The target was the ribonuclease P protein component from Gammaproteobacteria.

Target sequence: MPVPLARFDKSRRLLKAAEFQAVFDKAHYKVGHQHFLVLATRNPLGHPRLGLVIGKKNIRRAVKRNRIKRVVRDTFRLSNPSLDSLDIIFLARKGFDTLLPSQQTTIMRDTWQRLARKVERE

Starting binder sequence: QSPEETDRILLEGMDGAWAEHGASRSLREAVKALARRGDFTPAGMAEVASQHSPEDVRALQAAFRDMQ

In silico complex, binder last:
């Protein structure tokens, strides 16, 4: 039996789509790396929104993808408050899973600092 | 990286994630078309969703949920 569209939480669903559209149209801040890309733009909400694009095409094993999600979320949660006004997308590229977990953590902490510095200079 | 290259990289990454959750090619292409023309909005998404099966739309929704 098909589920009518009105039974989905369309309000929450539509807000999530708008989050990605904002980054699509106007990524003001970028932090690039051999193994990932971080894109961000300001939002009017006073709290951050973080999206993770970690595809099987780039990171084949689910265990590795889940580990990367945890590292990215954890390092972001503990990062600089200057990021609190951003919509952010983290996009994994090939090879991020070949780094040791400690290296992933170190790189992501550095990445959030770099992003914060770009935001603060505006 | 040019704005055009950044957009391409992001859309292809999103397309891959949607495909992994089982969203059909037809739905994924329609959503990418919305994004390219700036219509990735509530109205645009509702129109695209109305043209695809509930199962297809659920797969797309699951993909977006997993990105959080």
């Amino acid at each position: 039996m098909p589920v009518p569209l009105a039974r989905f939480d369309k309000s929450r669903r539509l807000l999530k789509a708008a989050e990605f559209q904002a980054v699509f149209d106007k990524a003001h801040y970028k932090v690039g790396h051999q193994h990932f890309l971080v894109l961000a733009t300001r939002n009017p909400l006073g709290h951050p929104r973080l999206g993770l694009v970690i595809g099987k095409k780039n990171i084949r094993r689910a265990v590795k993808r889940n580990r990367i999600k945890r590292v990215v979320r954890d390092t972001f949660r503990l990062s600089n408050p200057s990021l609190d006004s951003l919509d952010i997308i983290f996009l994994a590229r090939k090879g991020f899973d070949t780094l040791l977990p400690s290296q992933q953590t170190t790189i992501m902490r550095d990445t959030w600092q770099r992003l914060a510095r770009k935001v603060e200079r505006e | 990286q040019s704005p055009e290259e950044t957009d391409r990289i992001l859309l292809e990454g999103m397309d891959g994630a949607w495909a992994e959750h089982g969203a059909s090619r037809s739905l994924r292409e329609a959503v990418k078309a919305l994004a390219r023309r700036g219509d990735f909005t509530p109205a645009g998404m509702a129109e695209v969703a109305s043209q695809h099966s509930p199962e297809d739309v659920r797969a797309l929704q699951a993909a977006f949920r997993d990105m959080q």

All structures and binding outcomes reported here were predicted computationally, and none was measured in an experiment.

## Step 1: Phe64→Gly

Introducing Phe64→Gly into the binder lowered its predicted affinity for the target. In the starting design, Phe64 projected from helix 4 to lie against target Phe20. The variant could not be placed reliably on the target, but since glycine has no side chain, loss of this aromatic packing was a likely cause. The starting design remained the baseline.

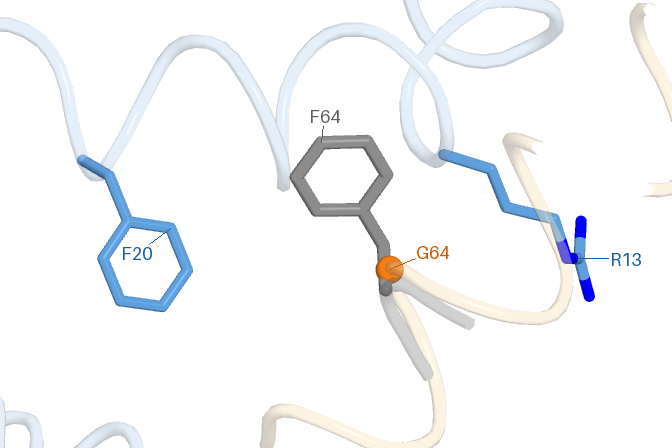
Phe64→Gly near target Arg13 and Phe20, with the old side chain in gray, the new residue in orange and target residues in blue. In every panel, a dashed line is a polar contact in that particular model; the description keeps to bonds found in a majority of the models.

## Step 2: Gln61→Val

The Gln61→Val variant was predicted to bind the target worse than the baseline. Gln61, also in helix 4, had rested against target Arg13. Valine is shorter, nonpolar and less suited to a helix, any of which may have mattered, although the variant's binding geometry was too uncertain to tell. Gln61 was retained.

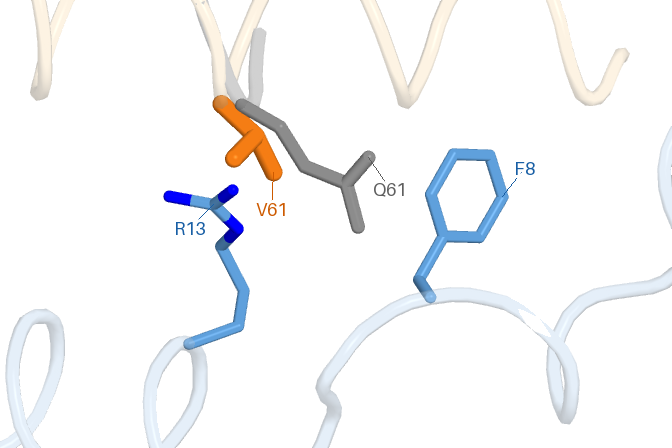
Gln61→Val near target Phe8 and Arg13, with the variant superimposed on the pose of the earlier design.

## Step 3: Asp66→Asn

Asp66→Asn left the design a weaker binder in the prediction. From helix 4, Asp66 had formed a salt bridge with target Lys69. Asparagine is nearly the same size but carries no charge, which suggested that the charge itself was useful here. No dependable model of the new contacts was obtained, and the substitution was dropped.

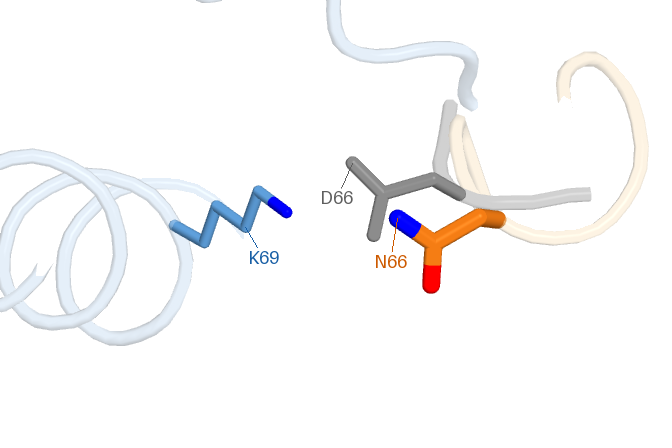
Asp66→Asn beside target Lys69.

## Step 4: Pro42→Phe

In the model, Pro42→Phe appeared to leave the binder worse at binding the target. Pro42, in helix 3, had only grazed target Leu14, and the variant's position on the target was unresolved, so the contacts did not explain the result. A bulky ring may have fitted poorly, or proline may have helped to shape the local backbone. The baseline was unchanged.

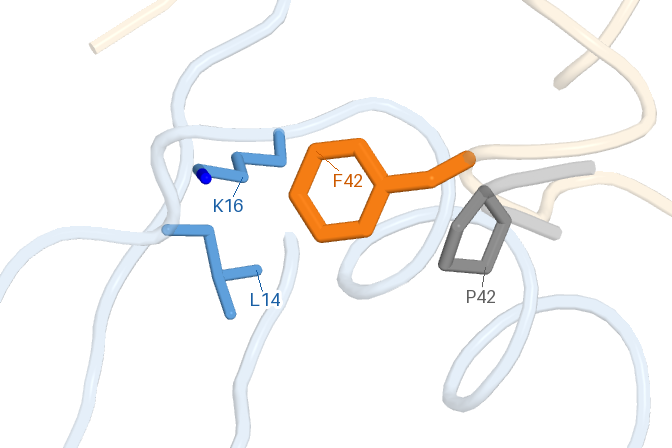
Pro42→Phe near target Leu14 and Lys16.

## Step 5: Arg65→Gln

Arg65→Gln had no appreciable effect on predicted binding. Arg65 in helix 4 had placed a positive charge close to target Arg13, and neutral glutamine would be expected to relieve any repulsion between them. The lack of a gain suggested that this repulsion cost little, though the glutamine's contacts could not be established. Arg65 stayed in place.

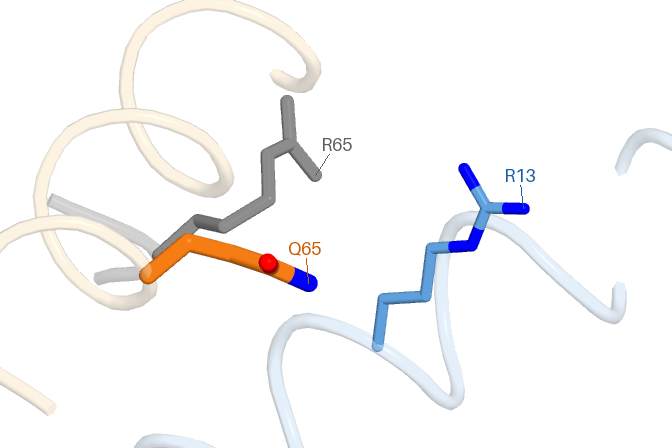
Arg65→Gln beside target Arg13.

## Step 6: Ile9→Glu

Following Ile9→Glu, the complex with the target was predicted to be far more stable. Ile9 in helix 1 had packed against target Leu91. Glutamate preserved that contact and added a salt bridge to target Arg93, which also gained a hydrogen bond from binder Gln1. The side chain appeared to suit a site of mixed character, offering its methylene groups to the leucine and its carboxylate to the arginine. This variant became the baseline.

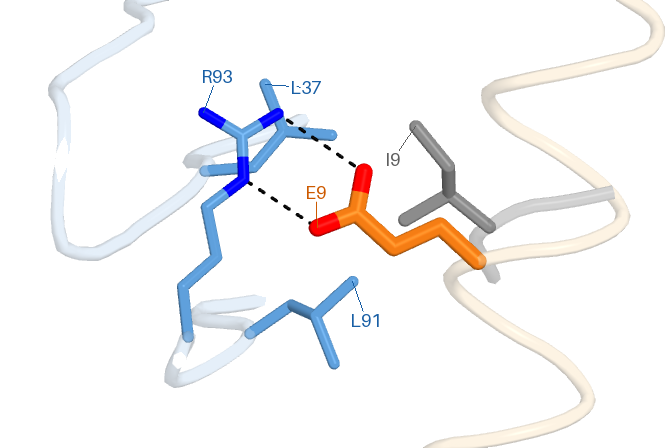
Ile9→Glu among target Leu37, Leu91 and Arg93.

## Step 7: Phe40→Ala

Introducing Phe40→Ala into the new baseline greatly raised its predicted affinity. Phe40, in the loop between helices 2 and 3, had lain against target Ala17 and Gln21, with its backbone hydrogen-bonded to Gln21. Alanine kept both the packing and the hydrogen bond with Gln21 but no longer reached Ala17.

No new contact accounted for so large a gain. One interpretation was that the ring had crowded this part of the interface, and that a small residue let the loop settle more easily against the target helix. Ala40 was carried forward alongside Glu9.

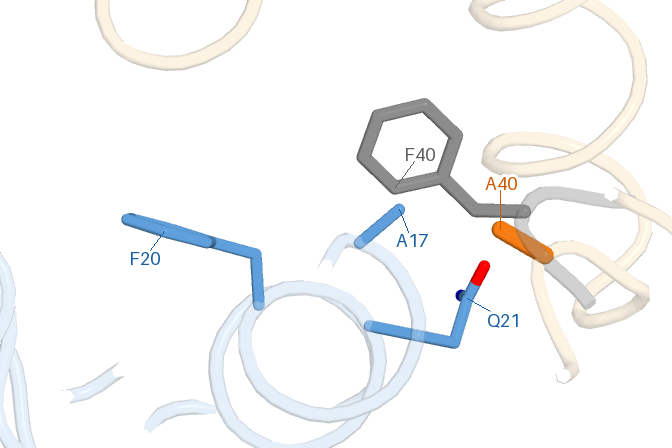
Phe40→Ala near target Ala17, Phe20 and Gln21.

## Step 8: Ala35→Phe

The Ala35→Phe variant was predicted to bind about as well as the baseline. Ala35 in helix 2 had touched target Phe24 and made a backbone hydrogen bond to target Gln21. Phenylalanine kept these interactions and extended the packing across target Ala17, Phe20 and Gln21.

Elsewhere, binder Gln1 and Glu12 lost backbone hydrogen bonds to target Lys30 and Lys57, respectively, and binder Met67 ceased to pack against target Leu52. These losses may have offset the broader coverage. The substitution was not adopted at this step.

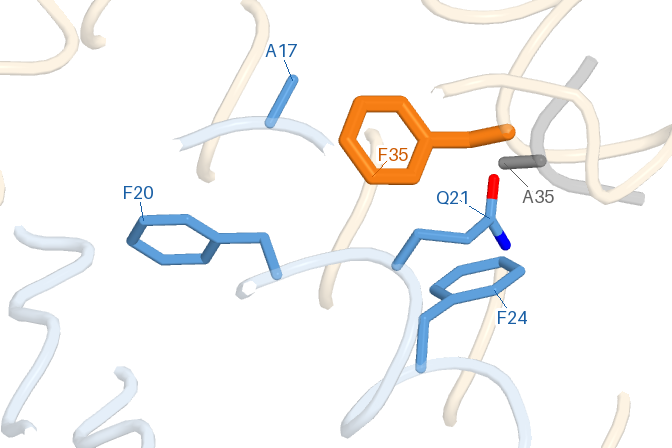
Ala35→Phe with target Ala17, Phe20, Gln21 and Phe24.

## Step 9: Ala17→Val

Ala17→Val left the design a stronger binder, as modelled. The binder's Ala17, in helix 1, had made no persistent contact with the target, whereas valine brushed target Val53, Ile54 and Gly55. The backbone hydrogen bond from binder Glu12 to target Lys57 was lost. The new contacts were light, but the larger nonpolar side chain plausibly began to fill a gap where the target strand runs into a loop. Val17 joined the baseline.

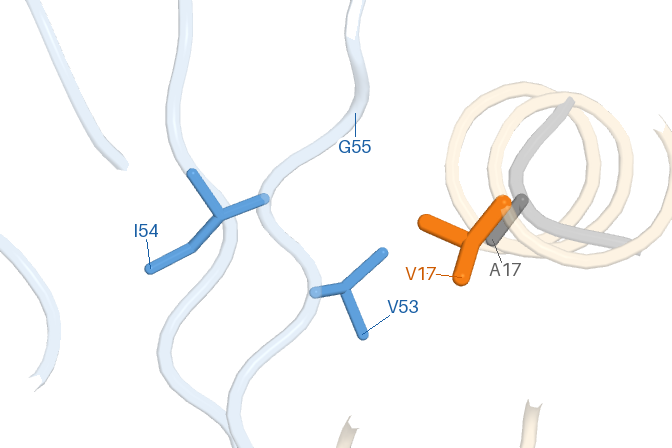
Binder Ala17→Val near target Val53, Ile54 and Gly55.

## Step 10: Met67→Val

In the model, Met67→Val appeared to leave the binder far worse at binding the target. Met67, near the end of helix 4, had engaged target Leu52 through both side-chain packing and a hydrogen bond between the backbones. Valine made only marginal contact with Leu52, and that bond was gone. The neighbouring Asp66 also lost its salt bridge and backbone hydrogen bond to target Lys69, while binder Ala35 lost contact with target Phe24.

A short side chain that branches next to the backbone seemed unable to hold the end of the helix against the target strand. Met67 was retained.

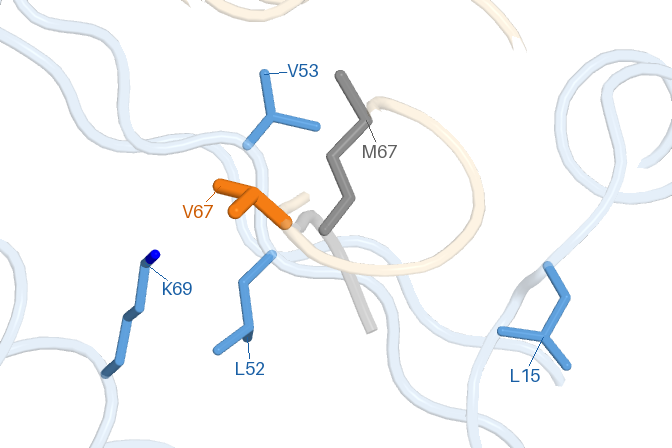
Met67→Val among target Leu15, Leu52, Val53 and Lys69.

## Step 11: Glu20→Asp and Ala35→Phe

Together, Glu20→Asp and Ala35→Phe improved predicted binding. In helix 1, the shorter Asp20 kept the glutamate's hydrogen bond to the backbone of target Lys56, and its packing against that residue, but gave up contact with target Gly55. In helix 2, Phe35 again spread beyond target Phe24 to cover Ala17, Phe20 and Gln21, keeping its backbone hydrogen bond to Gln21. Binder Val17 now packed against target Val53, while binder Pro42 lost contact with target Ala18.

Ala35→Phe alone had been neutral on an earlier baseline, and Glu20→Asp was not tested alone. The gain could therefore have come from the aspartate, from the pair, or from Phe35 behaving differently in the presence of Val17. Both substitutions were carried forward.

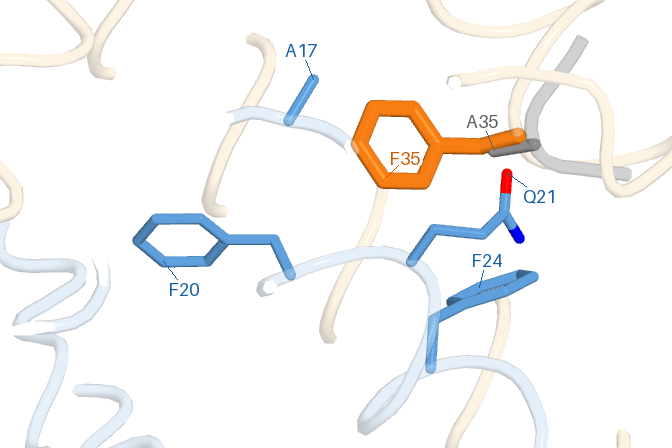
Ala35→Phe, one of the paired substitutions, with target Ala17, Phe20, Gln21 and Phe24.

## Step 12: Ala40→Val

Following Ala40→Val, the modelled complex was about equally stable. In this baseline, Ala40 had made a backbone-to-backbone hydrogen bond with target Ala18, in addition to its interactions with target Gln21. Valine kept the latter, lost the bond to Ala18 and reached target Ala17, which binder Phe35 no longer touched. The loop thus seemed to tolerate a modest increase in size, in contrast to the much larger phenylalanine it had originally carried. Ala40 was kept.

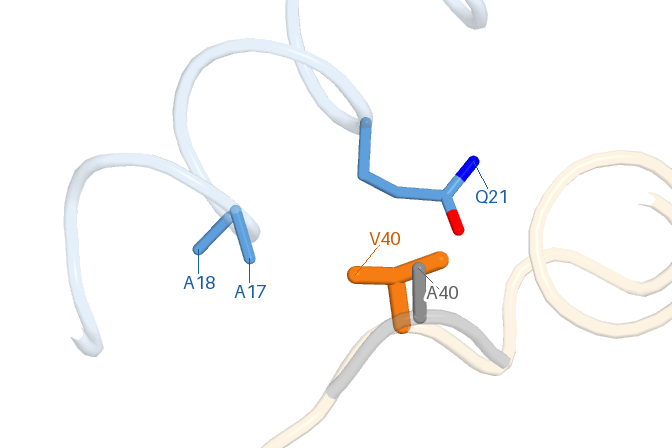
Ala40→Val near target Ala17, Ala18 and Gln21.

## Step 13: Asp7→Arg

Introducing Asp7→Arg into the binder kept its predicted affinity about the same. Arginine lay against target Phe24 from helix 1, as aspartate had, and binder Met67 lost its packing against target Leu52. Reversing the charge created no salt bridge, and the contact with the ring apparently did not depend on the sign of the charge. The baseline was unchanged.

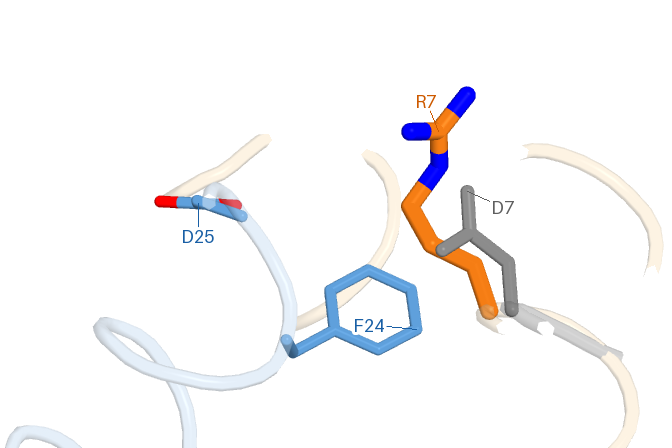
Asp7→Arg near target Phe24 and Asp25.

## Step 14: Thr6→Gly and Asp20→Trp

The variant carrying Thr6→Gly and Asp20→Trp was predicted to bind the target far worse. Both positions lay in helix 1. Thr6 had hydrogen-bonded to target Lys30 and packed against target Leu39, whereas glycine only skimmed Leu37 and Leu39. Trp20 still lay against target Lys56 but lacked the aspartate's hydrogen bond to its backbone. Binder Val17 and Met67 lost their packing against target Val53 and Leu52, respectively, although binder Gln68 gained a hydrogen bond to the backbone of target Leu15.

Removing polar anchors near both ends of helix 1 may have loosened it from the target, and glycine may also have destabilized the helix. The share of each substitution could not be separated, and neither was kept.

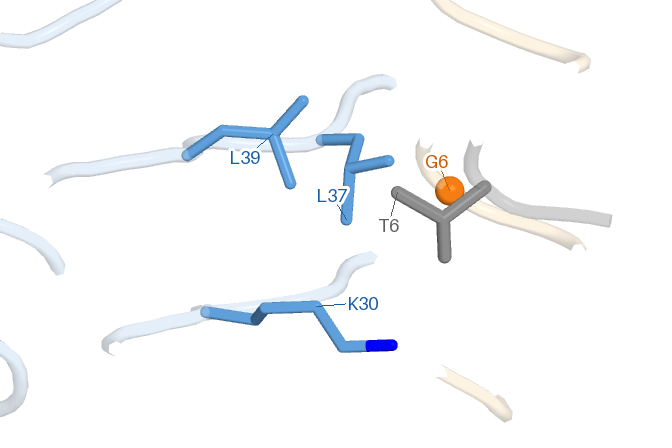
Thr6→Gly, one of the paired substitutions, near target Lys30, Leu37 and Leu39.

## Step 15: Met14→Tyr

Met14→Tyr left the design about as good a binder in the prediction. Met14 in helix 1 had packed against target Phe20 and Val53. Tyrosine maintained these contacts, reached target Ile89 and hydrogen-bonded to the backbone of Phe20. Binder Gln68 also gained a hydrogen bond to the backbone of target Leu15, but binder Phe35 and Met67 lost their packing against target Ala17 and Leu52, respectively. The site appeared to accept a ring at some cost to the surrounding packing, and Met14 was retained.

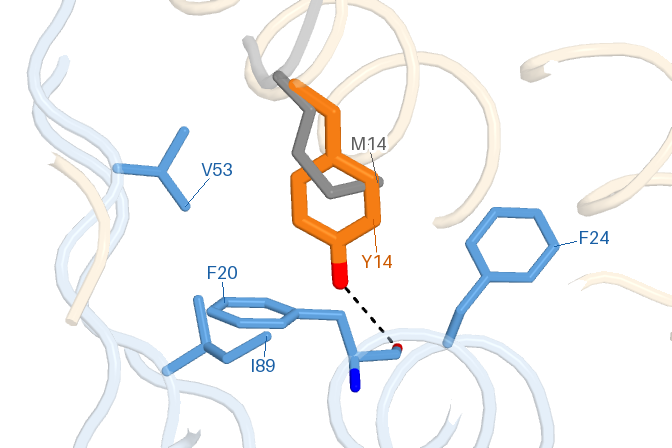
Met14→Tyr among target Phe20, Phe24, Val53 and Ile89.

## Step 16: Met67→Phe

In the model, Met67→Phe appeared to leave the binder no better or worse at binding the target. Like methionine, phenylalanine packed against target Phe20 and preserved the backbone hydrogen bond with target Leu52, although its side chain lay against Val53 in place of Leu52. Set beside the result for valine, this suggested that the position needed a large hydrophobic residue compatible with the backbone pairing, and that the exact packing partner mattered less. Met67 remained in the baseline.

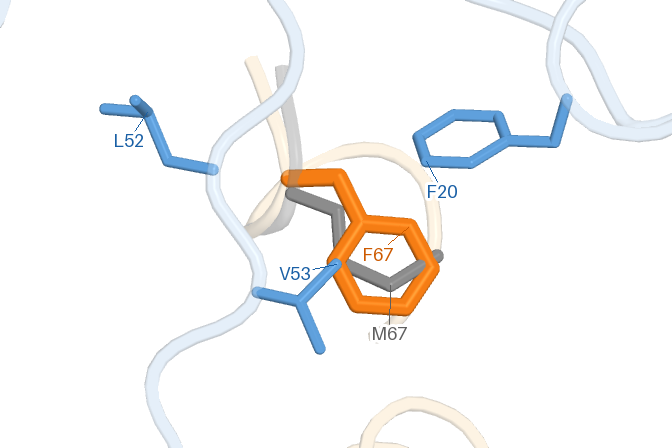
Met67→Phe near target Phe20, Leu52 and Val53.

## Step 17: Asp7→Lys

Asp7→Lys had essentially no effect on predicted binding. Lysine retained the aspartate's contact with target Phe24 and also reached target Asp25, but formed no salt bridge with it. As with arginine at this helix 1 position, binder Met67 lost its packing against target Leu52. A positive charge here again seemed to offer no net advantage, and Asp7 was kept.

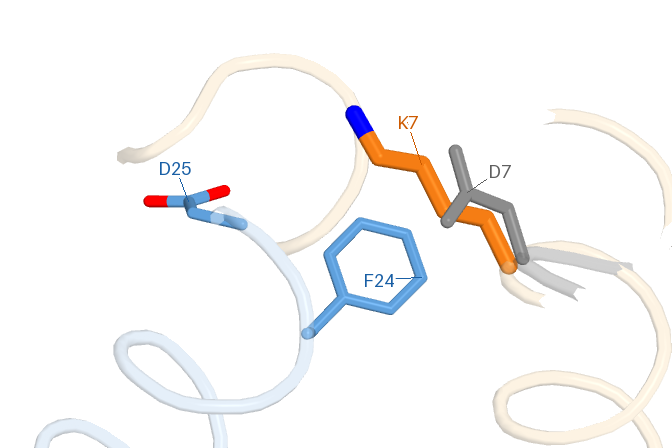
Asp7→Lys near target Phe24 and Asp25.

## The resulting design and the target's preferences

The best design overall was the baseline established in step 11, which was predicted to bind far better than the starting design. It carried Ile9→Glu, Ala17→Val, Glu20→Asp, Ala35→Phe and Phe40→Ala, and its interface was modelled with confidence.

Final binder sequence: QSPEETDRELLEGMDGVWADHGASRSLREAVKALFRRGDATPAGMAEVASQHSPEDVRALQAAFRDMQ

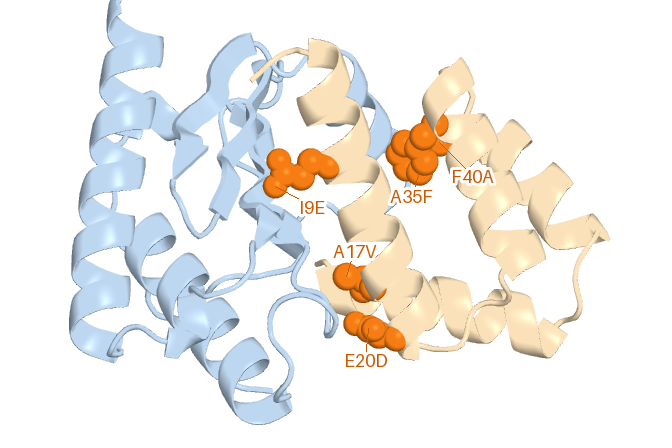
The final complex, with the target in pale blue, the binder in pale orange and the side chains that differ from the start as orange spheres.

The predictions favored a binder that covered the hydrophobic surface around target Phe20 and Phe24 and the adjoining strands. Binder Leu10, Leu11, Met14, Phe35, Phe64 and Met67 formed this core, although the leucines were never varied. Large hydrophobic side chains were preferred at positions 64 and 67, with the backbone of residue 67 bonded to target Leu52. Aromatic replacements for either methionine were tolerated without gain. Valine was favored over alanine at binder position 17, opposite target Val53, while loop position 40 suited a small residue, alanine or valine, with its backbone bonded to target Gln21.

Around this core, the predictions favored acidic side chains facing the target's basic residues, most clearly binder Glu9 opposite Arg93 and binder Asp66 opposite Lys69. They also supported keeping the hydrogen bonds from binder Thr6 to target Lys30 and from binder Asp20 to the backbone of target Lys56, though these were only removed together. Charge mattered little at binder positions 7 and 65. The choices to avoid, on the computed evidence, were phenylalanine at position 40 or 42, valine at 61 or 67, glycine at 64, asparagine at 66, and the combination of glycine at 6 with tryptophan at 20.